Designing a minibinder against the TIR-like protein DUF1863

The surface the binder covers is an exposed strand edge, with the helices and loops beside it, on the TIR-like protein DUF1863 from an unclassified Fibrobacter. Nothing here is measured: every structure and every effect is predicted.

Target sequence: MPAPVVKRNKLFFSYTLRDGVVSNSLLSEIYTILVKTYDIFIDLLHNDSIDKQARVLNELKSSQYVFVLKTPMLEESSWVDIEIAETRKMGIPLFFIDLKEGCSNDEKIKKITSFVQSTIKEKK

Starting binder, 72 residues: GKTRRYEYKTASLIVADDGKILFRDKKRNEYILVETDTLEEAARRMIDSILMYYGDDKDTLKAVEILKEYIN

Structure prediction before any mutation:
Amino acid sequence: MPAPVVKRNKLFFSYTLRDGVVSNSLLSEIYTILVKTYDIFIDLLHNDSIDKQARVLNELKSSQYVFVLKTPMLEESSWVDIEIAETRKMGIPLFFIDLKEGCSNDEKIKKITSFVQSTIKEKK
Amino acid sequence: GKTRRYEYKTASLIVADDGKILFRDKKRNEYILVETDTLEEAARRMIDSILMYYGDDKDTLKAVEILKEYIN
């Protein structure tokens, strides 16, 4: 018998690198943990396309949840502004996760992954 | 821990004594999570975030007034 098709929830992460609170290593660590359960899009890690804006719109279109990693310089990113505006247009649930400056990566990883997992629940 | 819930028509606020605060804008189905070492710091950061993104909505301003009670 063919295995049933299992569609994972797809998570889109929006962030800025400007203030150093979110880094490539942080994003790689949360990806490694969450990819075991979810379909994950993180532009820095996944978007090698020539038309990056079209790629982002396609990935947003198929996402079930958008998580914005709120850091001190988030509002200075026009890219994040675009992603938030498009998420709202598409009616996708939007979650801001506050990450204060000075927290260790271990603390950030636990906060992000715990919130994602508690937010996304299976039906009973 | 102890958890307090504040429910309004277009917004809600959940405040835990361990410094975890969850805000929801019901009109947009959007959420803000703040979690810090102290409830006072969490409340300050949540107020700033609510005012930044939702500052002209009546029920979100009620949530801000509640959060001010945790700051002293």

At the start, the binder's fourth strand pairs with the target's backbone at L94, F96 and D98, while the binder's helix lies near target K70, E75 and K100. Every replacement is made in the binder and compared with the parent sequence, the best design up to that point.

Trial 1. Does Y53->W, in the helix, improve binding to the target? Result: No, a large regression is predicted. The tyrosine rests against target K70 and F96 and hydrogen-bonds to E75. Tryptophan keeps F96 but trades the others for L74 and I84, and its larger ring may simply be too bulky here.

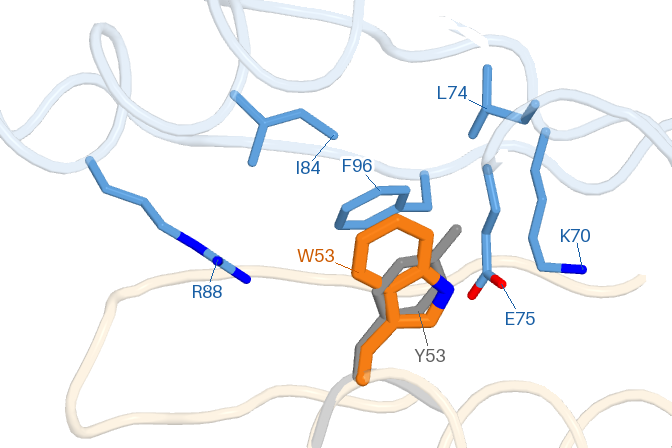
Y53->W near target K70, L74, E75, I84 and F96, with the old side chain gray, the new one orange and target residues blue. The close-ups each come from a single predicted structure, whose polar contacts are dashed; the text counts only contacts that most of the models share.

Trial 2. Does E7->K, in the first strand, reduce the binder's affinity? Result: No, it raises predicted affinity, and K7 joins the parent sequence. Neither side chain keeps in contact with the target, so the contacts leave the benefit of this charge reversal unexplained.

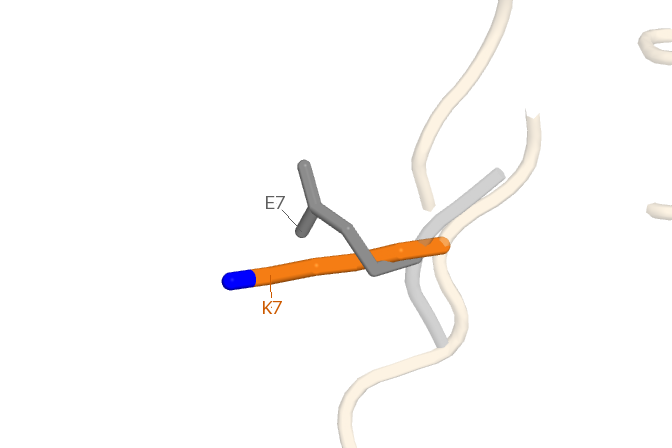
E7->K, with no target residue near enough to draw.

Trial 3. Is binding worse or better with R28->A, in a loop? Result: Much worse, as modelled. The arginine sits near target R88, another positive charge, whereas alanine has no lasting contact. Removing a repulsion ought to help, so this pairing cannot explain the loss; perhaps the arginine supports the loop's shape.

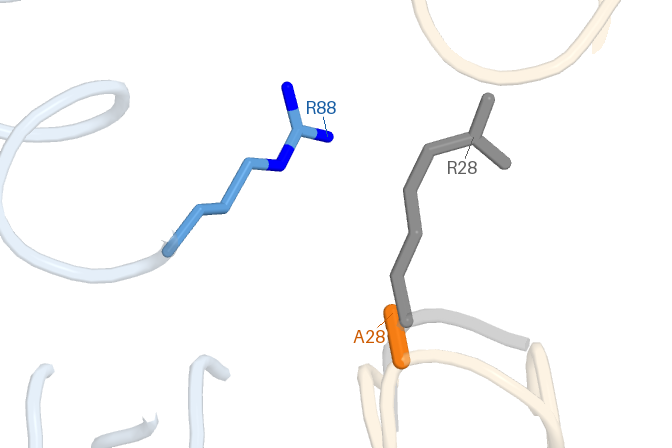
R28->A beside target R88.

Trial 4. What verdict would you give Y31->L, in the fourth strand? Result: Unfavourable; predicted binding falls sharply. Leucine keeps the backbone hydrogen bonds to target L94 and F96 and still touches F95. Elsewhere, binder R28 settles against target R88 and binder D37 forms a salt bridge with target K100, while binder Y53 loses its bond to target E75. Possibly a branched side chain covers the target's F95 less well than a flat ring.

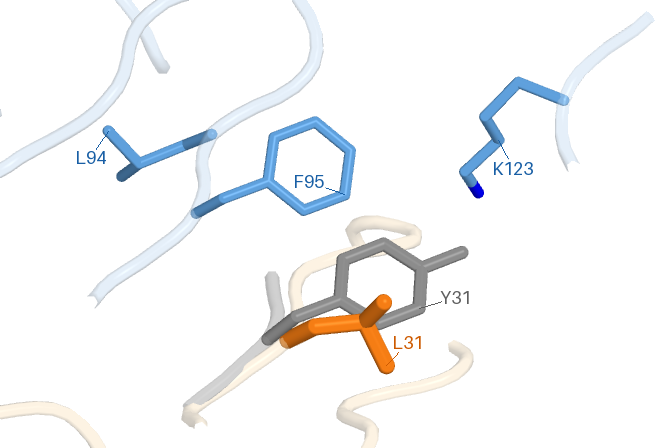
Y31->L with target L94, F95 and K123.

Trial 5. Does Y53->L reduce affinity for the target? Result: No, computed affinity seems to increase, and L53 is carried forward. Leucine gives up target K70 and the hydrogen bond to E75 but stays against F96, and binder M52 now reaches target K70. Set beside tryptophan, this suggests that a compact hydrophobic side chain suits the spot and the hydrogen bond is dispensable.

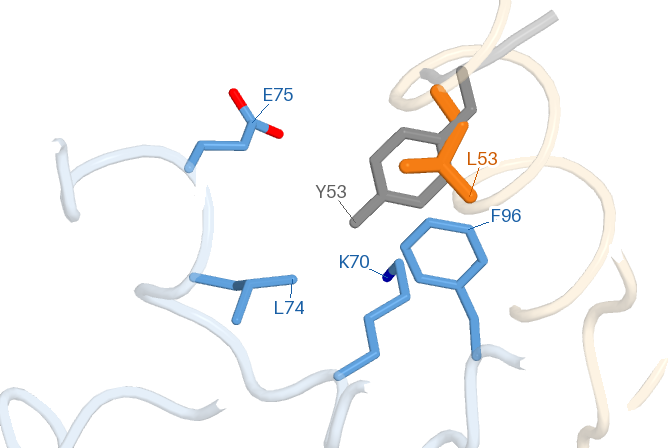
Y53->L among target K70, L74, E75 and F96.

Trial 6. Do N29->M and V34->N together improve binding? Result: No, the prediction is a severe regression. In the parent sequence, N29 grazes target P93 and L94, and V34 lies against target D98. The variant cannot be placed reliably on the target. Both replacements fall in the pairing strand, and either could be responsible.

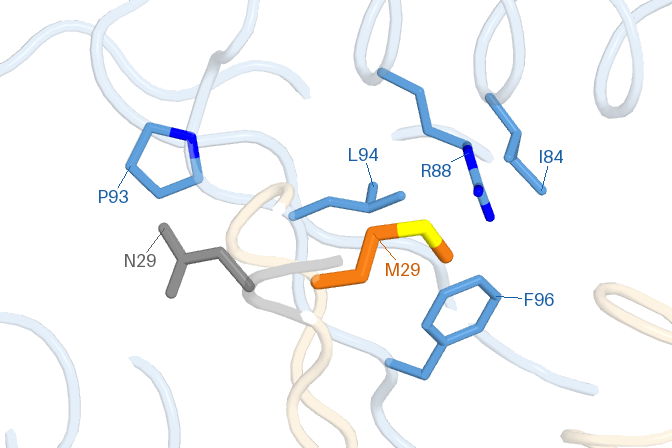
N29->M near target R88, P93, L94 and F96.

Trial 7. Does S49->A, in the helix, reduce affinity? Result: Yes, it greatly reduces predicted affinity. The serine touches and hydrogen-bonds to target K70, and with alanine no dependable binding arrangement emerges. Since alanine lacks only the hydroxyl, that small polar group probably helps anchor the helix.

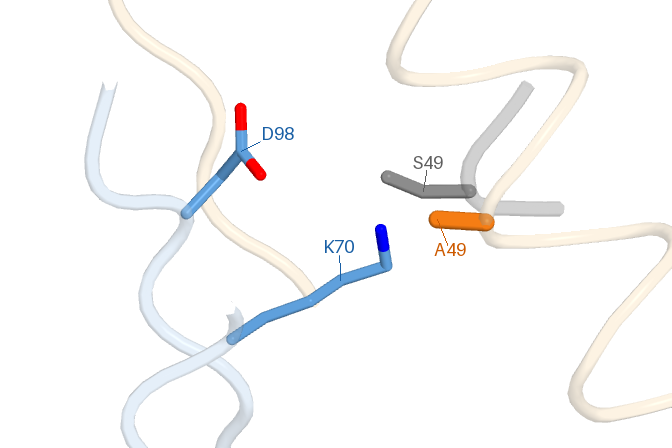
S49->A with target K70 and D98.

Trial 8. Is binding worse or better with Y31->R? Result: Worse, by a wide predicted margin. Arginine preserves the backbone bonds to target L94 and F96 and the contact with F95. It loses a hydrogen bond that the tyrosine makes to target K123 in this parent sequence, and binder L22 leaves target F115. Like leucine, arginine has no aromatic ring, which may be their shared shortcoming.

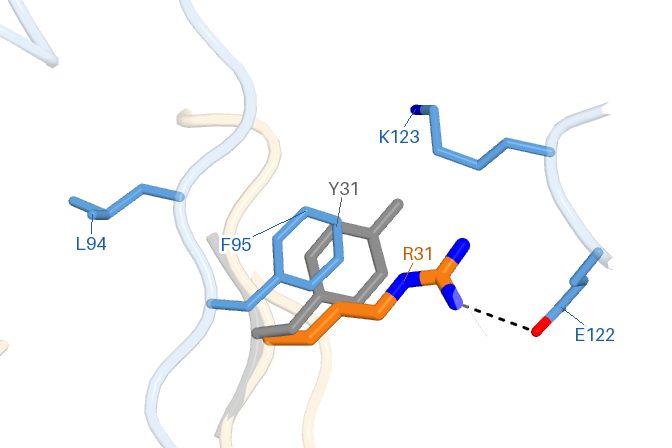
Y31->R with target L94, F95, E122 and K123.

Trial 9. What is your verdict on Y54->F, in the helix? Result: Unfavourable; modelled binding goes down. Tyrosine only brushes target R88 and F96, and phenylalanine brushes R88 alone. The hydroxyl appears useful, though such faint contacts hardly show why.

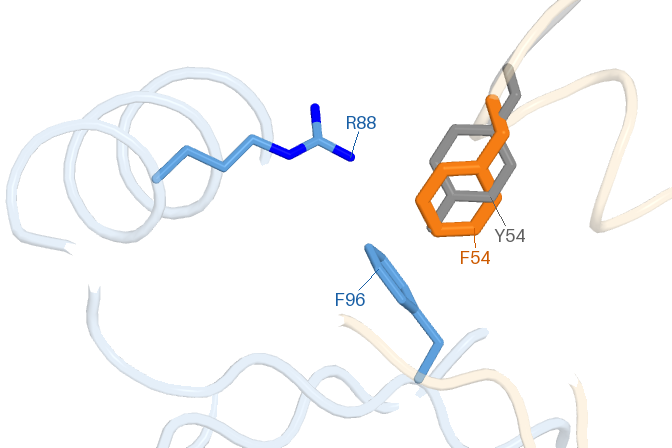
Y54->F near target R88 and F96.

Trial 10. Do L33->F and T38->S together reduce affinity? Result: No, predicted affinity rises, and both enter the parent sequence. In the fourth strand, F33 keeps leucine's backbone bonds to target F96 and D98 and its contact with F115. Loop position 38 has no persistent target contact before or after. An aromatic ring may fit the target's F115 better, but neither replacement is tried alone, so the credit belongs to the pair.

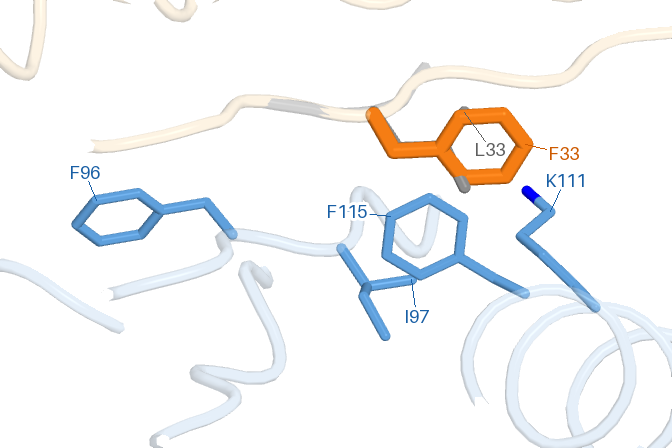
L33->F with target F96, I97, K111 and F115.

Trial 11. Is R45->K, in the helix, an improvement? Result: No, it is a large computed regression. Both side chains form a salt bridge with target D98, but only arginine also lies against target K100. Positive charge alone seems insufficient; arginine's longer reach and broad, flat tip may be what matters.

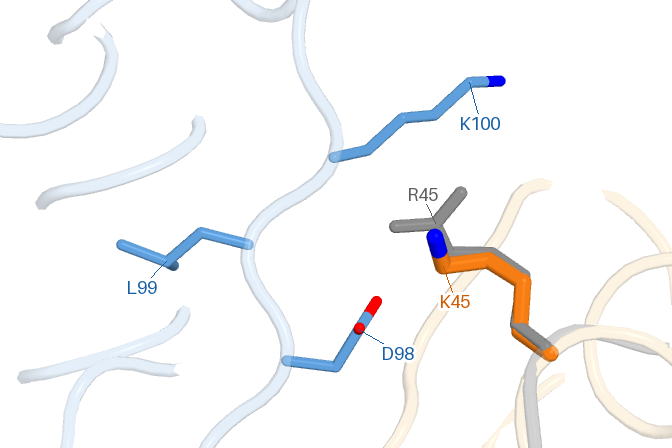
R45->K with target D98, L99 and K100.

Trial 12. Do M52->I and L53->K, neighbours in the helix, reduce affinity? Result: Yes, predicted affinity drops steeply. Beforehand, M52 spans target K70 and E75, and L53 meets target F96; afterwards, the binder's position is uncertain. Isoleucine shortens the reach at 52, and lysine brings a charge to a hydrophobic contact. Either might do the damage.

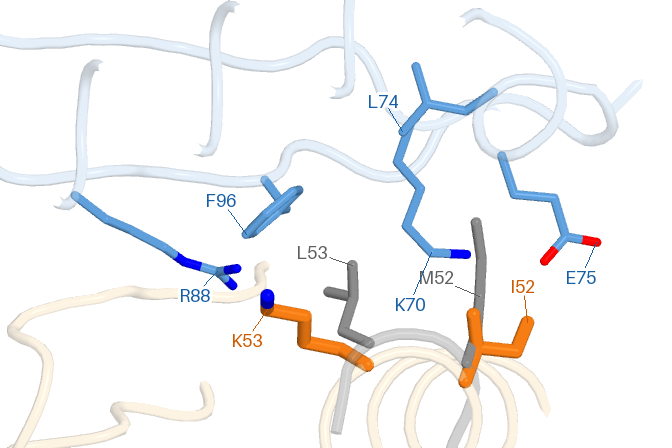
M52->I and L53->K, overlaid on the parent sequence's pose, near target K70, E75 and F96.

Trial 13. Is binding worse or better with L13->A, in the second strand? Result: Worse, according to the prediction. Neither residue holds a contact with the target, so any effect is presumably indirect, perhaps through the binder's own packing.

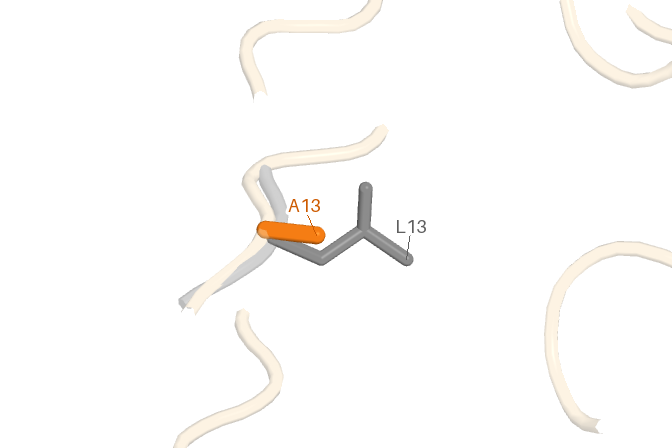
L13->A, with no target residue within drawing range.

Trial 14. What verdict would you give E30->G with Y54->F? Result: Strongly unfavourable; predicted binding plunges. E30, in the fourth strand, lies against target R88 and L94 and forms a salt bridge with R88, while Y54 skims target R88 and F96. The variant finds no convincing placement. Y54->F alone cost less in an earlier parent sequence, so glycine, which removes the side chain and loosens the strand, probably adds to the harm.

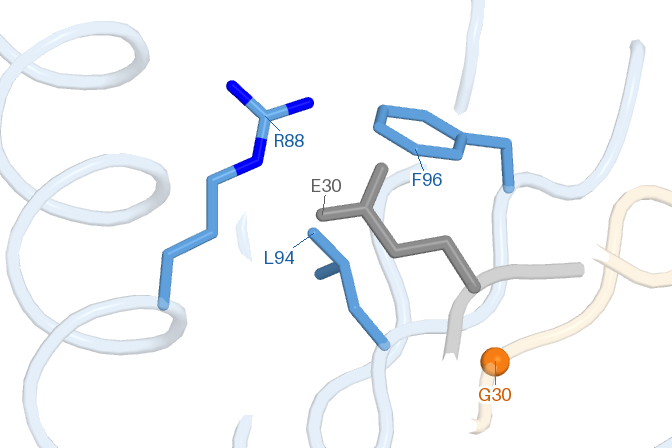
E30->G, overlaid on the parent sequence's pose, with target R88, L94 and F96.

Trial 15. Do L22->I and E35->R together reduce affinity? Result: Yes, modelled affinity seems to decrease a great deal. In the third strand, isoleucine loses leucine's contact with target F115. In the fourth, E35 rests against target K111 and hydrogen-bonds to it through the backbone, whereas arginine scarcely reaches it. Lost packing and repulsion between positive charges are both plausible, and this trial cannot separate them.

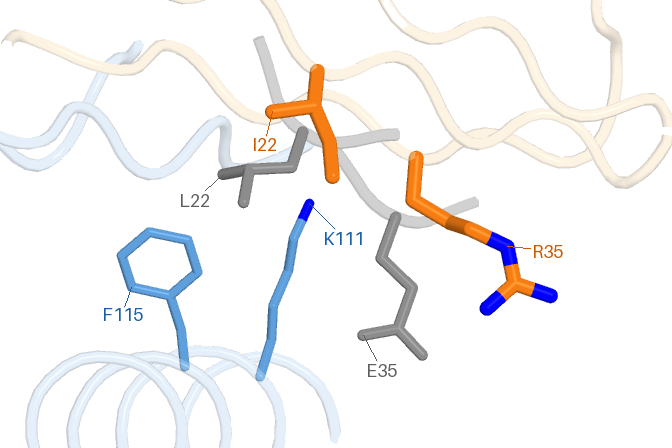
E35->R and L22->I with target K111 and F115.

Trial 16. Does L53->I improve binding? Result: No; predicted binding is about the same, and leucine stays. Both isomers sit against target F96, which fits a preference for a medium-sized hydrophobic side chain with some freedom in its branching.

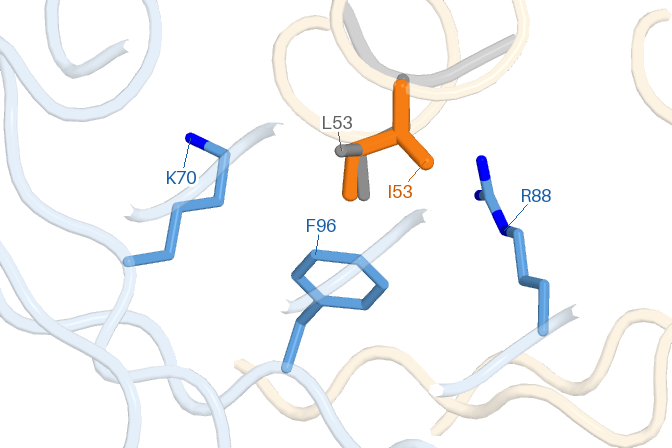
L53->I with target K70, R88 and F96.

Trial 17. Does Y31->F reduce affinity? Result: No, it leaves computed affinity essentially as is, and tyrosine remains. Phenylalanine keeps the backbone bonds to target L94 and F96 and the packing against F95. Leucine and arginine kept these too, yet fared badly, so the ring appears important and the hydroxyl optional.

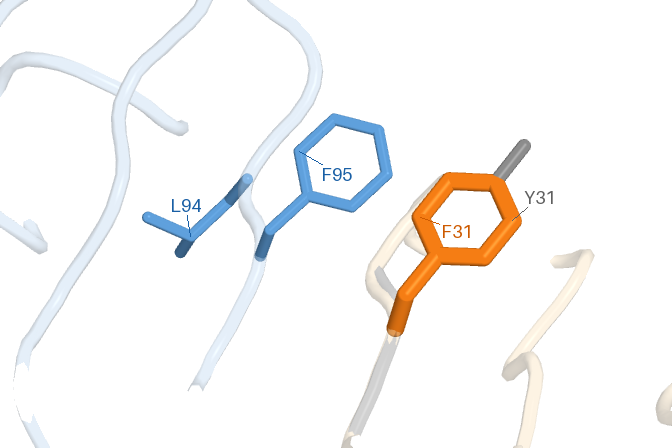
Y31->F beside target L94 and F95.

Trial 18. Is binding worse or better with E30->W and V34->Y? Result: Far worse, as predicted by the model. The parent sequence has E30 against target R88 and L94, and V34 against target D98, but the variant has no trustworthy bound position. Losing the salt bridge to target R88 could explain this, as could crowding by either large ring.

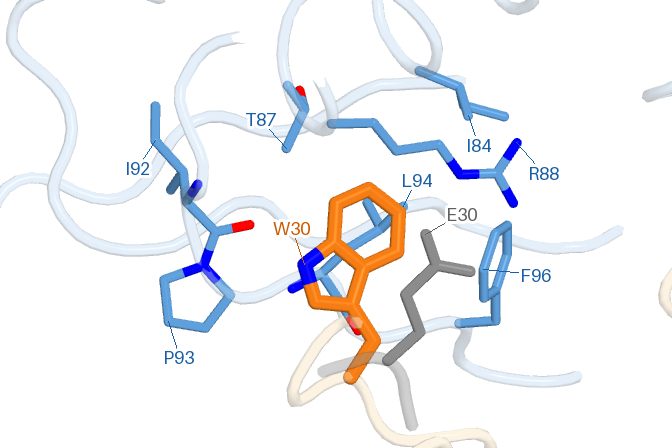
E30->W, overlaid on the parent sequence's pose, near target I84, R88, L94 and F96.

Trial 19. What is your verdict on E30->Q? Result: Unfavourable; expected binding falls heavily. Glutamine is nearly glutamate's shape but is uncharged, so it cannot form the salt bridge with target R88, and the binder no longer docks with any certainty. This points to the negative charge, which the glycine and tryptophan variants also lack.

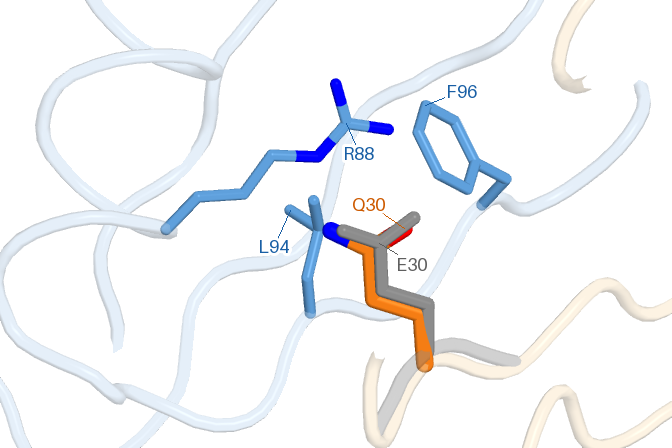
E30->Q, overlaid on the parent sequence's pose, with target R88, L94 and F96.

The best design is the one from trial 10, carrying E7->K, L33->F, T38->S and Y53->L. It is predicted to bind far better than the starting binder, with a confidently modelled interface.

Final sequence: GKTRRYKYKTASLIVADDGKILFRDKKRNEYIFVETDSLEEAARRMIDSILMLYGDDKDTLKAVEILKEYIN

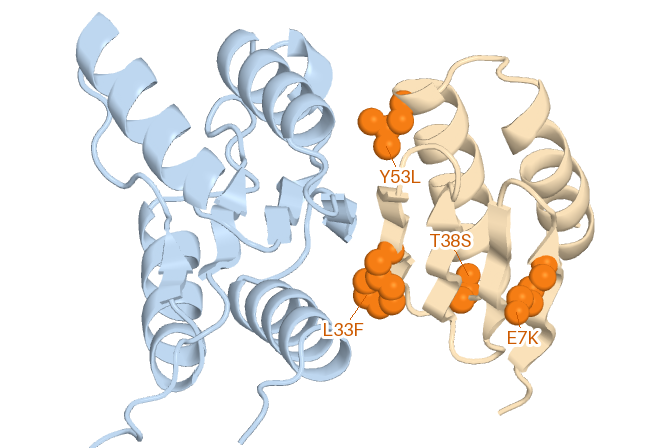
The final complex, with the target pale blue, the binder pale orange and side chains that differ from the start as orange spheres.

What does this target want from a binder? The predictions favour a strand, binder residues 29 to 35, whose backbone pairs with target L94, F96 and D98. Along it they favour glutamate at 30 facing target R88 and an aromatic ring at 31 over target F95. Hydrophobic side chains at 22 and 33 cover target F115, with phenylalanine at 33 supported only alongside serine at 38. In the helix, they favour arginine at 45 for target D98 and K100, serine at 49 for target K70, and leucine or isoleucine at 53 for target F96. Binder K7, L13, R28 and Y54 are also worth keeping, although their contacts do not say why.

The predictions argue against removing the charge at 30, the ring at 31 or the hydroxyls at 49 and 54, and against lysine at 45 or tryptophan at 53. Binder L22, N29, V34, E35 and M52 change only in paired replacements that fare badly, so they are best left alone, with their individual importance unresolved.